# Side-chain swaps at the interface of a nanobody and ribonuclease VapC

The target was ribonuclease VapC from Acidobacteriota, possibly a single domain of it: MKGYLLDTNVVSELRKGDRGNRKLAEWYRQRAKRELFLSVITLAEIRRGIALIQRRDPLQAAVLERWCETLQTEFGRVGHLLPVAPAEASVWGGLMALRTLPILDAFLAATARTHQLTLVTRNEEDFAGLPIDLVNPFA

The starting nanobody was: QVQLQESGGGLVQAGGSLRLSCAVSGINDPASLFYWYRQAPGKQRELVAIIDEDGRTNYADSAKGRFTISRDNTKNTVYLQMDNLKPEDTAVYYCNADLFGFNYWGQGTQVTVSS

The two are predicted to dock like this:
């Protein structure tokens, strides 16, 4: 299956749209939406960020909440919001035995490998040497 | 190609009203979120209002009680009704539409409120 798993930093930059990184915006416009996938790990990271700012900037937290809800609905509606299941856990164990990574990055890598997706990231070195396909649209 | 076109700006006296519109073309599905932002000369762009596809809204404090965001999904259009306008509302107003996490921006429409 041809497809792209977006890491959390990529999703956050996509939110900036035409006012964000120009190379990412150009890459995004050339993708069919059916090619794009999210992990539940990315939703978890976004939800953590919303919770951290809730007190000091409740308007921004509400904006991010609406945005996060639409990501969940849009990607979920087309079956492209990927869970962490036993298959991902098995791949995760194998990847972490090859090279120690931050726990959540390893789950993103495991999700990409499980579903034969290309992981889209700004930080290629974070995943160097792992048996996964990478693309960095920021380069 | 997705494009956003604002209209409805102009010059108005303090206390007056304007209704801004923003039509989205180049897509078949309604936008998931619409936003209105504004930017006054020499100031940072600020959020004014947001509306999701279920019609739920949020407003900046400066807009509450005076501005109303609404949408027409059959026309893929968002509106900003601005009442009791004040000189400090003078700004370029931008619409923004969100699809699959990506935000598309309009070119902006000038609103000028005279004393």
């Amino acid at each position: 299956m041809k497809g792209y798993l977006l890491d959390t930093n990529v999703v956050s930059e996509l939110r900036k749209g035409d006012r964000g990184n120009r190379k990412l915006a150009e890459w995004y416009r050339q993708r069919a939406k059916r090619e794009l996938f999210l992990s539940v790990i990315t939703l978890a990271e976004i939800r953590r960020g919303i919770a951290l700012i809730q007190r000091r900037d409740p308007l921004q937290a509400a904006v991010l909440e609406r945005w996060c809800e639409t990501l969940q609905t849009e990607f979920g509606r087309v079956g492209h919001l990927l869970p962490v299941a036993p298959a991902e856990a098995s791949v995760w164990g194998g990847l972490m035995a090859l090279r120690t990574l931050p726990i959540l990055d390893a789950f993103l890598a495991a999700t990409a490998r499980t579903h034969q997706l290309t992981l889209v990231t700004r930080n290629e070195e974070d995943f160097a040497g792992l048996p996964i396909d990478l693309v960095n649209p920021f380069a | 190609q997705v494009q956003l076109q604002e209209s409805g700006g102009g010059l108005v006296q303090a206390g007056g009203s304007l209704r801004l519109s923003c039509a989205v073309s180049g897509i078949n599905d309604p936008a998931s979120l619409f936003y209105w932002y504004r930017q006054a000369p020499g100031k940072q762009r600020e959020l004014v209002a947001i509306i999701d596809e279920d019609g739920r809204t949020n407003y900046a404090d400066s807009a509450k009680g005076r501005f109303t965001i609404s949408r027409d999904n059959t026309k893929n259009t968002v509106y900003l009704q601005m009442d009791n306008l004040k000189p400090e509302d003078t700004a370029v107003y931008y619409c923004n539409a969100d699809l699959f996490g990506f935000n598309y921006w309009g070119q902006g429409t000038q609103v000028t409120v005279s004393s």

The site comprised two largely helical stretches of VapC, one running from V11 to K33 and including the G17–R19 loop, the other from L59 to V78. Numbering is sequential along each chain rather than by an antibody scheme, and residues belong to the nanobody unless assigned to the target. Each round applied one or more swaps to the current lead, the best design up to that point. All structures, and all gains, losses and ties, were computed estimates, not measurements.

## The CDR loops and the long target helix

Round 1 made the swap D52E in CDR2, where the aspartate formed a salt bridge with target R66 and lay near target E69. The result was a large predicted loss. The variant could not be placed reliably, but the longer acid may have fitted poorly between these opposite charges.

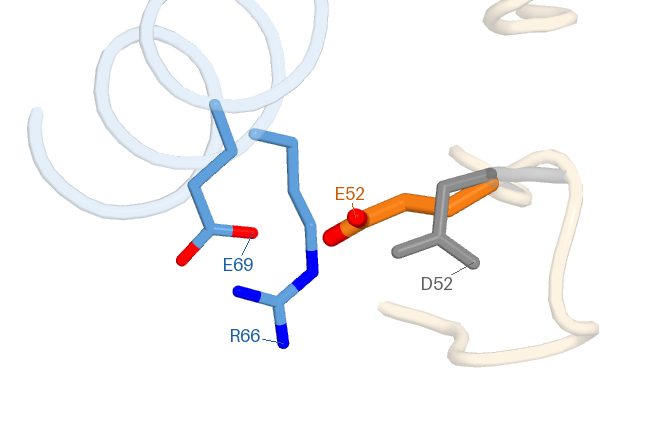
D52E laid onto the earlier design's pose beside target R66 and E69, with the old side chain gray, the new one orange and target residues blue. These views use one predicted model apiece and draw its polar contacts as dashes; some don't hold up in repeat predictions, and the text doesn't count them.

In round 2, L99P altered a CDR3 residue whose backbone hydrogen-bonded to target Y28. This design was far inferior by the score and had no dependable binding geometry. Proline restricts the backbone and lacks an amide hydrogen, so it may have distorted the loop.

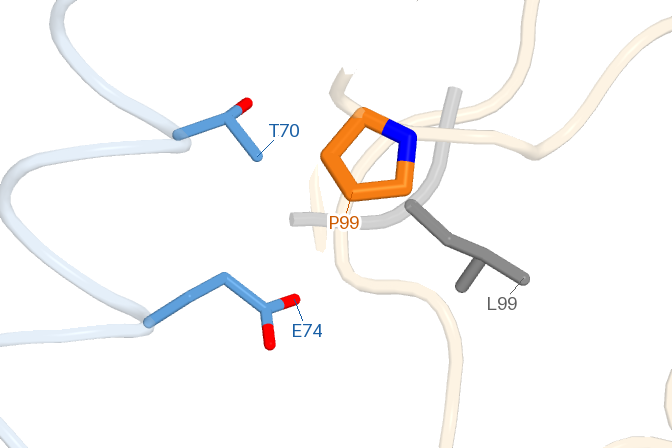
L99P, shown with target T70 and E74.

Round 3 tested Y35D, replacing a CDR1 ring that rested against target V63. A large predicted loss followed, and the arrangement of the complex became uncertain. A short, charged side chain was probably a poor partner for that nonpolar surface.

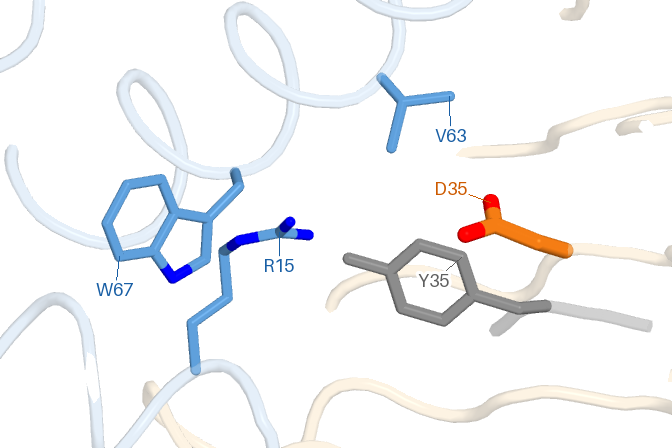
Y35D, shown with target R15, V63 and W67.

Round 4 introduced N58I in CDR2, where the asparagine only grazed target L59, A62 and R66. It brought a large predicted gain and became the current lead. Isoleucine packed against target A62 and R66, while F100 added contacts with target Y28 and V78. A branched hydrocarbon plausibly suited the alanine methyl group and the nonpolar stem of the arginine better than an amide did.

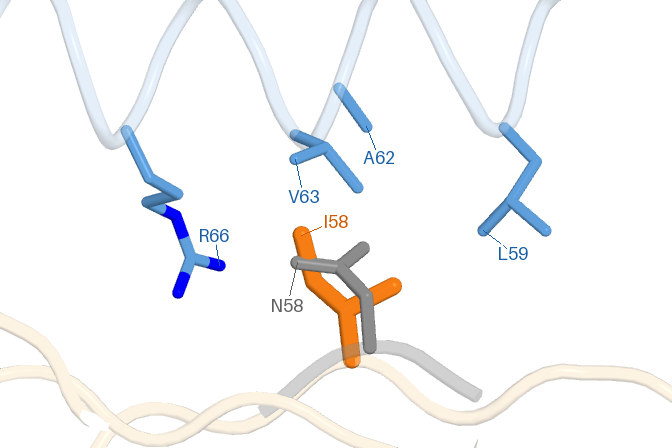
N58I, shown with target L59, A62, V63 and R66.

Round 5 applied L99W to the leucine whose backbone bonded to target Y28. The outcome was essentially neutral, and leucine was retained. Tryptophan kept that bond without adding packing of its own, suggesting that backbone shape mattered more here than side-chain size.

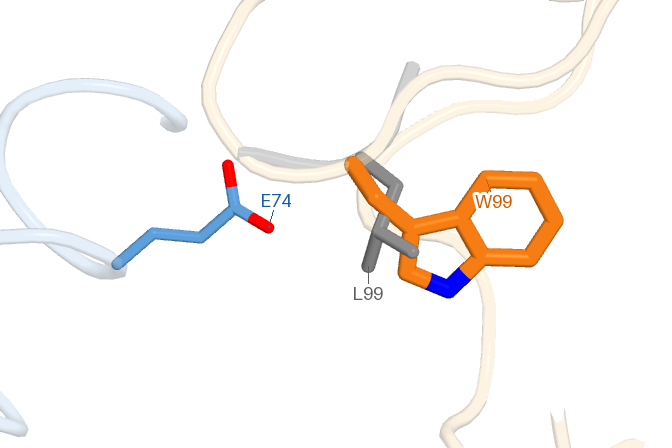
L99W, shown with target E74.

## The target's 14–19 segment and the CDR2 flank

Round 6 combined Y35W+T57G+F102V. In the current lead, Y35 lightly contacted target R15, V63 and W67, T57 brushed target R66, and F102 lay against target L14, G17, D18, A25 and Y28. The combination was far inferior by the score and yielded no trustworthy pose. Removing the well-packed ring at 102 was a plausible cause, although the other swaps could also have contributed.

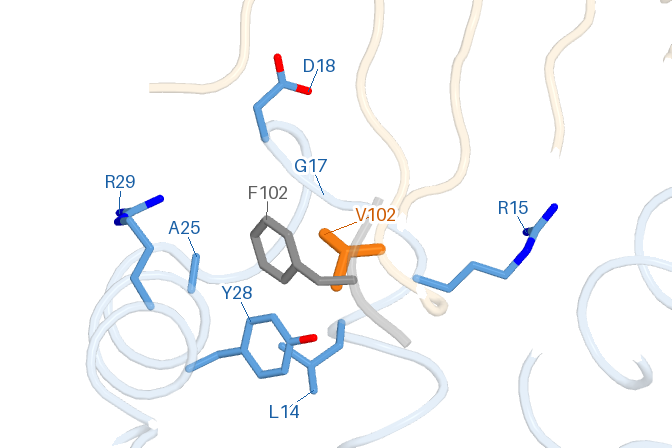
F102V, shown with target L14, G17, D18, A25 and Y28.

Round 7 combined D98N+F102Y+N103G in CDR3. D98 skimmed target W67 and E74, F102 occupied the patch just described, and N103 leaned on target R15 while bonding to the backbone of target D18. The set gave a predicted gain and was carried forward whole. Y102 kept most of the ring's packing and hydrogen-bonded to the side chain and backbone of target D18. G103 made backbone bonds with target L14 and D18, N98 remained peripheral, and framework Y94 and W105 gained contacts with target R19 and K16, respectively. Better hydrogen bonding along this segment may have helped, but no single swap could be credited.

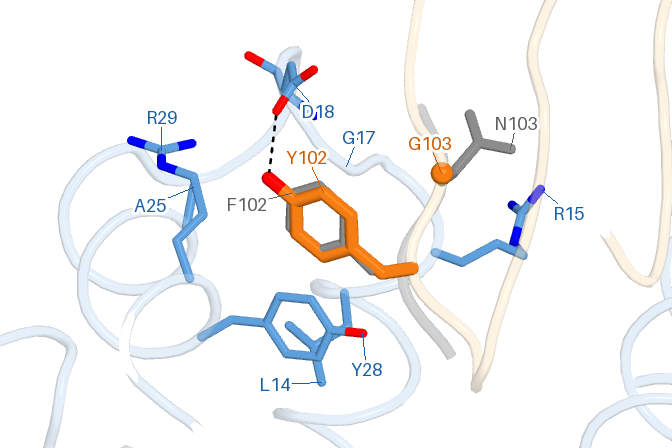
F102Y+N103G, shown with target L14, R15, G17, D18, A25 and Y28.

In round 8, Y59F removed a hydroxyl from a CDR2 residue that scarcely reached target L59. The variant was about level with the current lead and was not adopted. Phenylalanine stayed equally marginal, which probably explained the indifference.

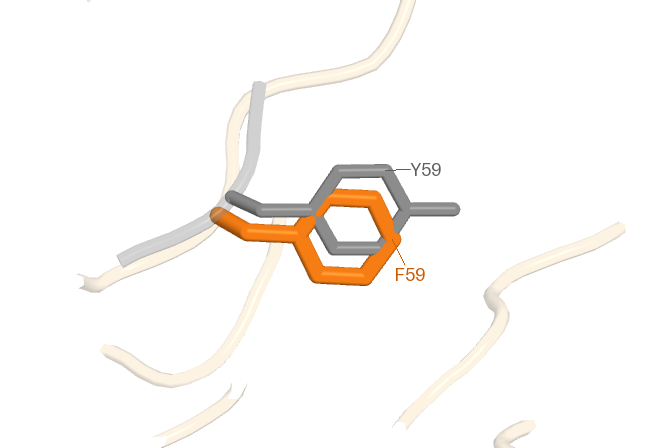
Y59F, with no target residue near enough to be drawn.

## The CDR3 tip and target F75

Round 9 made the swap G101A at a glycine whose backbone bonded to target R15 and W67. The design was superior by the score and became the current lead. Alanine kept the bond to target R15, lost that to target W67, and packed against target L14 and F75. Backbone bonds from L99 and F100 to target Y28, lost in round 7, also returned. The methyl group appeared to fill a small hydrophobic gap.

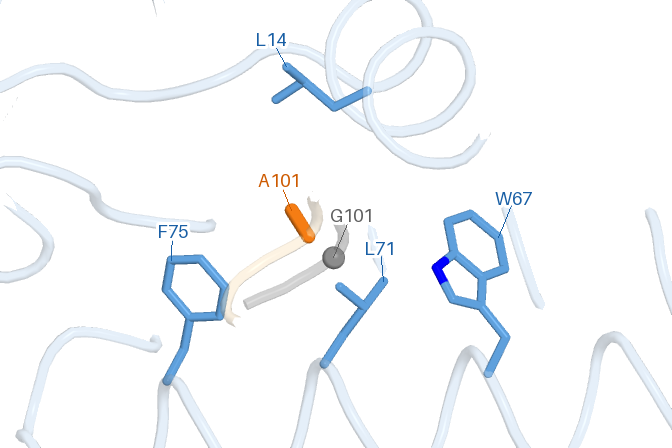
G101A, shown with target L14, W67, L71 and F75.

Round 10 tested F100W, enlarging a ring that lay against target K33, E74, F75 and V78. There was no appreciable predicted change, so phenylalanine stayed. Tryptophan reproduced this packing and the backbone bonds to target Y28 and E74, while A101 lost contact with target L14. The extra bulk seemed to offer no net benefit.

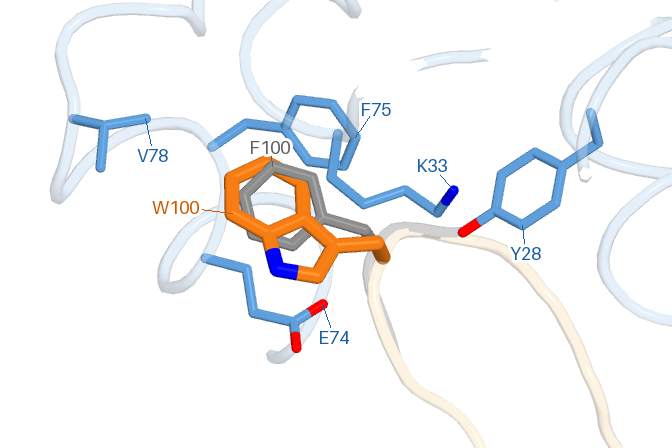
F100W, shown with target Y28, K33, E74, F75 and V78.

## Both faces of the site, from target R15 to R77

Round 11 combined I50V+E53W+G103Y. In CDR2, I50 packed against target V63 and E53 formed a salt bridge with target R77, while G103 bonded to the backbone of target L14. The outcome was a large predicted loss. V50 hardly reached target V63, and W53 found no stable partner. Y103 gained contacts with target R15 and W67, but A101 lost its packing with target L14 and its bond to target R15. The forfeited interactions probably outweighed the new ones, though each swap's share was unresolved.

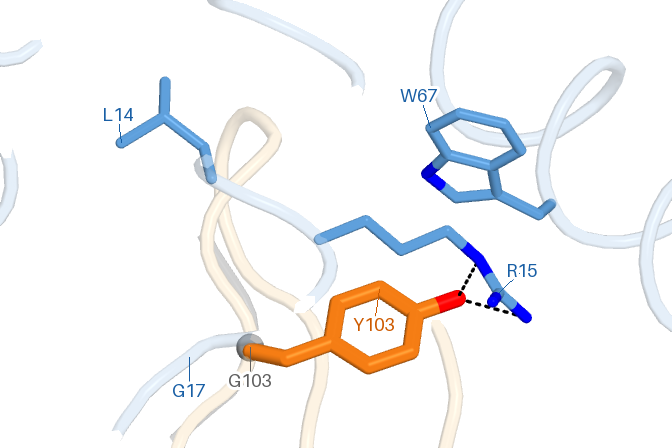
G103Y, shown with target L14, R15, G17 and W67.

Round 12 applied T57G alone, at the threonine that brushed target R66. The variant was inferior by the score. Glycine made no persistent contact, a difference too small to explain the result. Added flexibility in CDR2 may have been responsible, and may also have played a part in round 6.

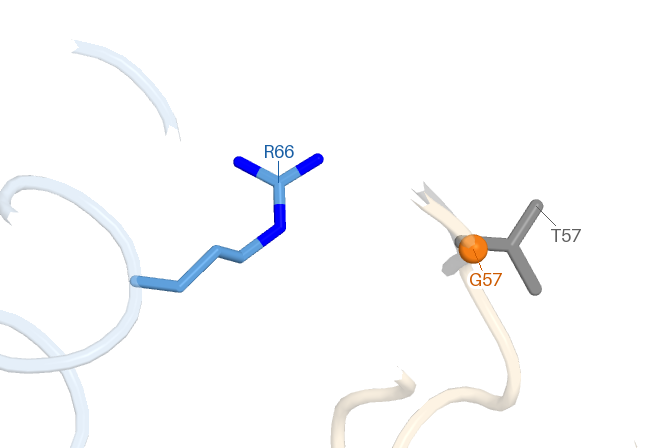
T57G, shown with target R66.

In round 13, F100I replaced the ring lying against target K33, E74, F75 and V78. The result was roughly a tie, leaving the current lead in place. Isoleucine retained both backbone bonds but packed only against target K33 and F75, and A101 again lost contact with target L14. Together with round 10, this suggested that the position accepted hydrophobic side chains of various sizes.

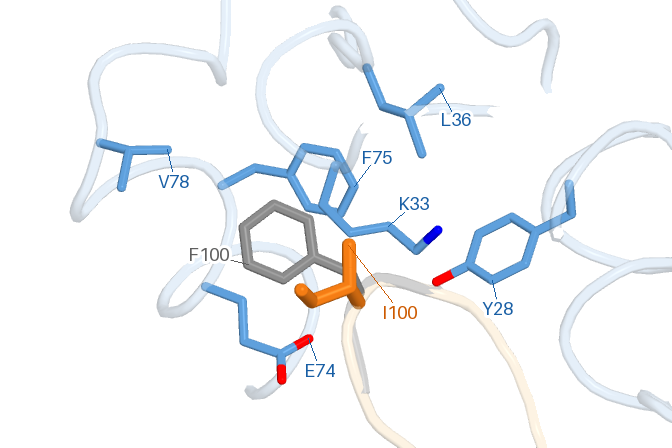
F100I, shown with target Y28, K33, L36, E74, F75 and V78.

Round 14 introduced L33H in CDR1, where leucine sat against target R66, W67 and T70. This produced a predicted loss. Histidine still packed against target R66 and hydrogen-bonded to target E69 and T70, but gave up the packing with target W67. Neighboring S32 also lost its hold on target E74. The new polar bonds apparently did not compensate for leucine's nonpolar fit.

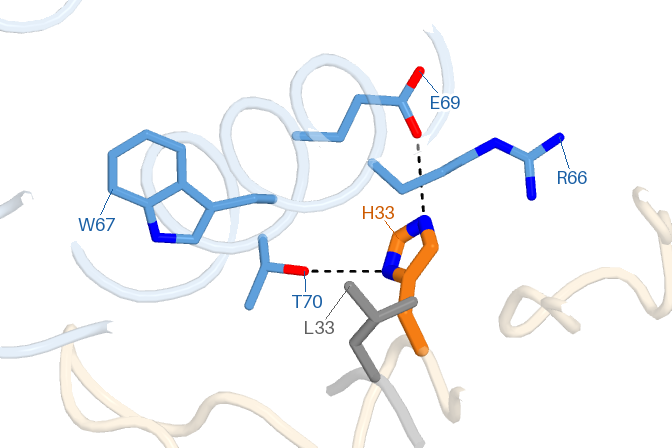
L33H, shown with target R66, W67, E69 and T70.

Round 15 tested G103D at the glycine bonded to the backbone of target L14. By the score, it was inferior to the current lead. Aspartate preserved that bond and packed against target R15 without forming a salt bridge, while A101 lost contact with target F75. Since A101 also lost contacts in round 11, a side chain at 103 may have displaced the CDR3 tip.

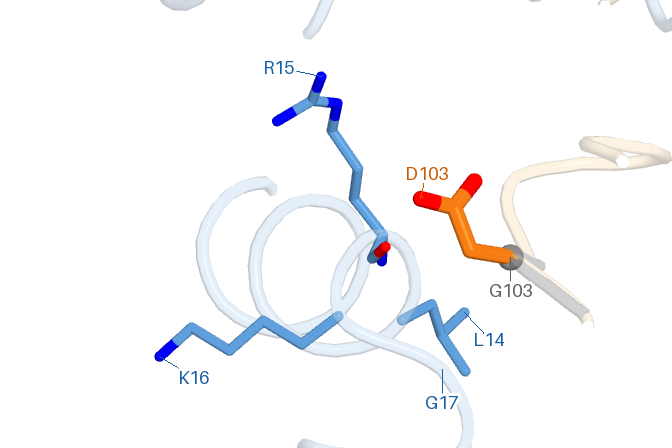
G103D, shown with target L14, R15, K16 and G17.

## The interface as a whole

The best design emerged in round 9 and carried N58I+D98N+G101A+F102Y+N103G. It was far superior to the start by the score, and its interface was predicted with confidence.

Its sequence was: QVQLQESGGGLVQAGGSLRLSCAVSGINDPASLFYWYRQAPGKQRELVAIIDEDGRTIYADSAKGRFTISRDNTKNTVYLQMDNLKPEDTAVYYCNANLFAYGYWGQGTQVTVSS

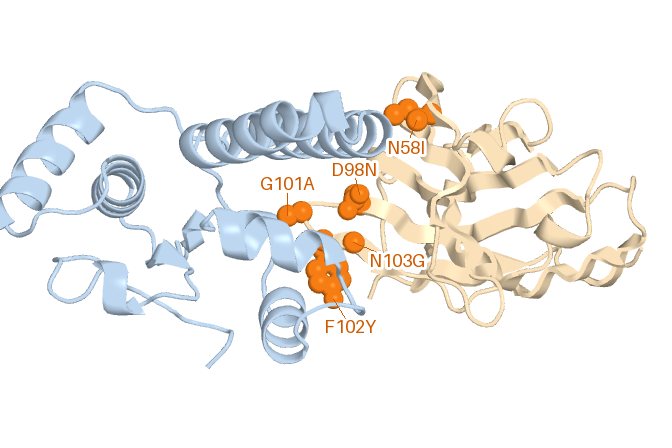
The final complex, with the target pale blue, the nanobody pale orange and side chains that differ from the start as orange spheres.

Along the long target helix, the predictions favored nonpolar side chains: L33 against target W67 and T70, I58 against target A62 and R66, and I50 against target V63. Charged pairs bordered this patch, with D52, R56 and E53 meeting target R66, E69 and R77, respectively.

In CDR3, they favored a sizeable hydrophobic residue at 100 and alanine at 101, facing target L14 and F75. Tyrosine at 102 and glycine at 103 suited the target's L14–D18 segment, although their gain was seen only jointly with D98N.

The changes to avoid, by these predictions, were a longer acid at 52, proline at 99, glycine at 57, histidine at 33, and aspartate at 35 or 103. Extra bulk at 99 or 100 brought no predicted advantage, whereas modest nonpolar additions at 58 and 101 each did.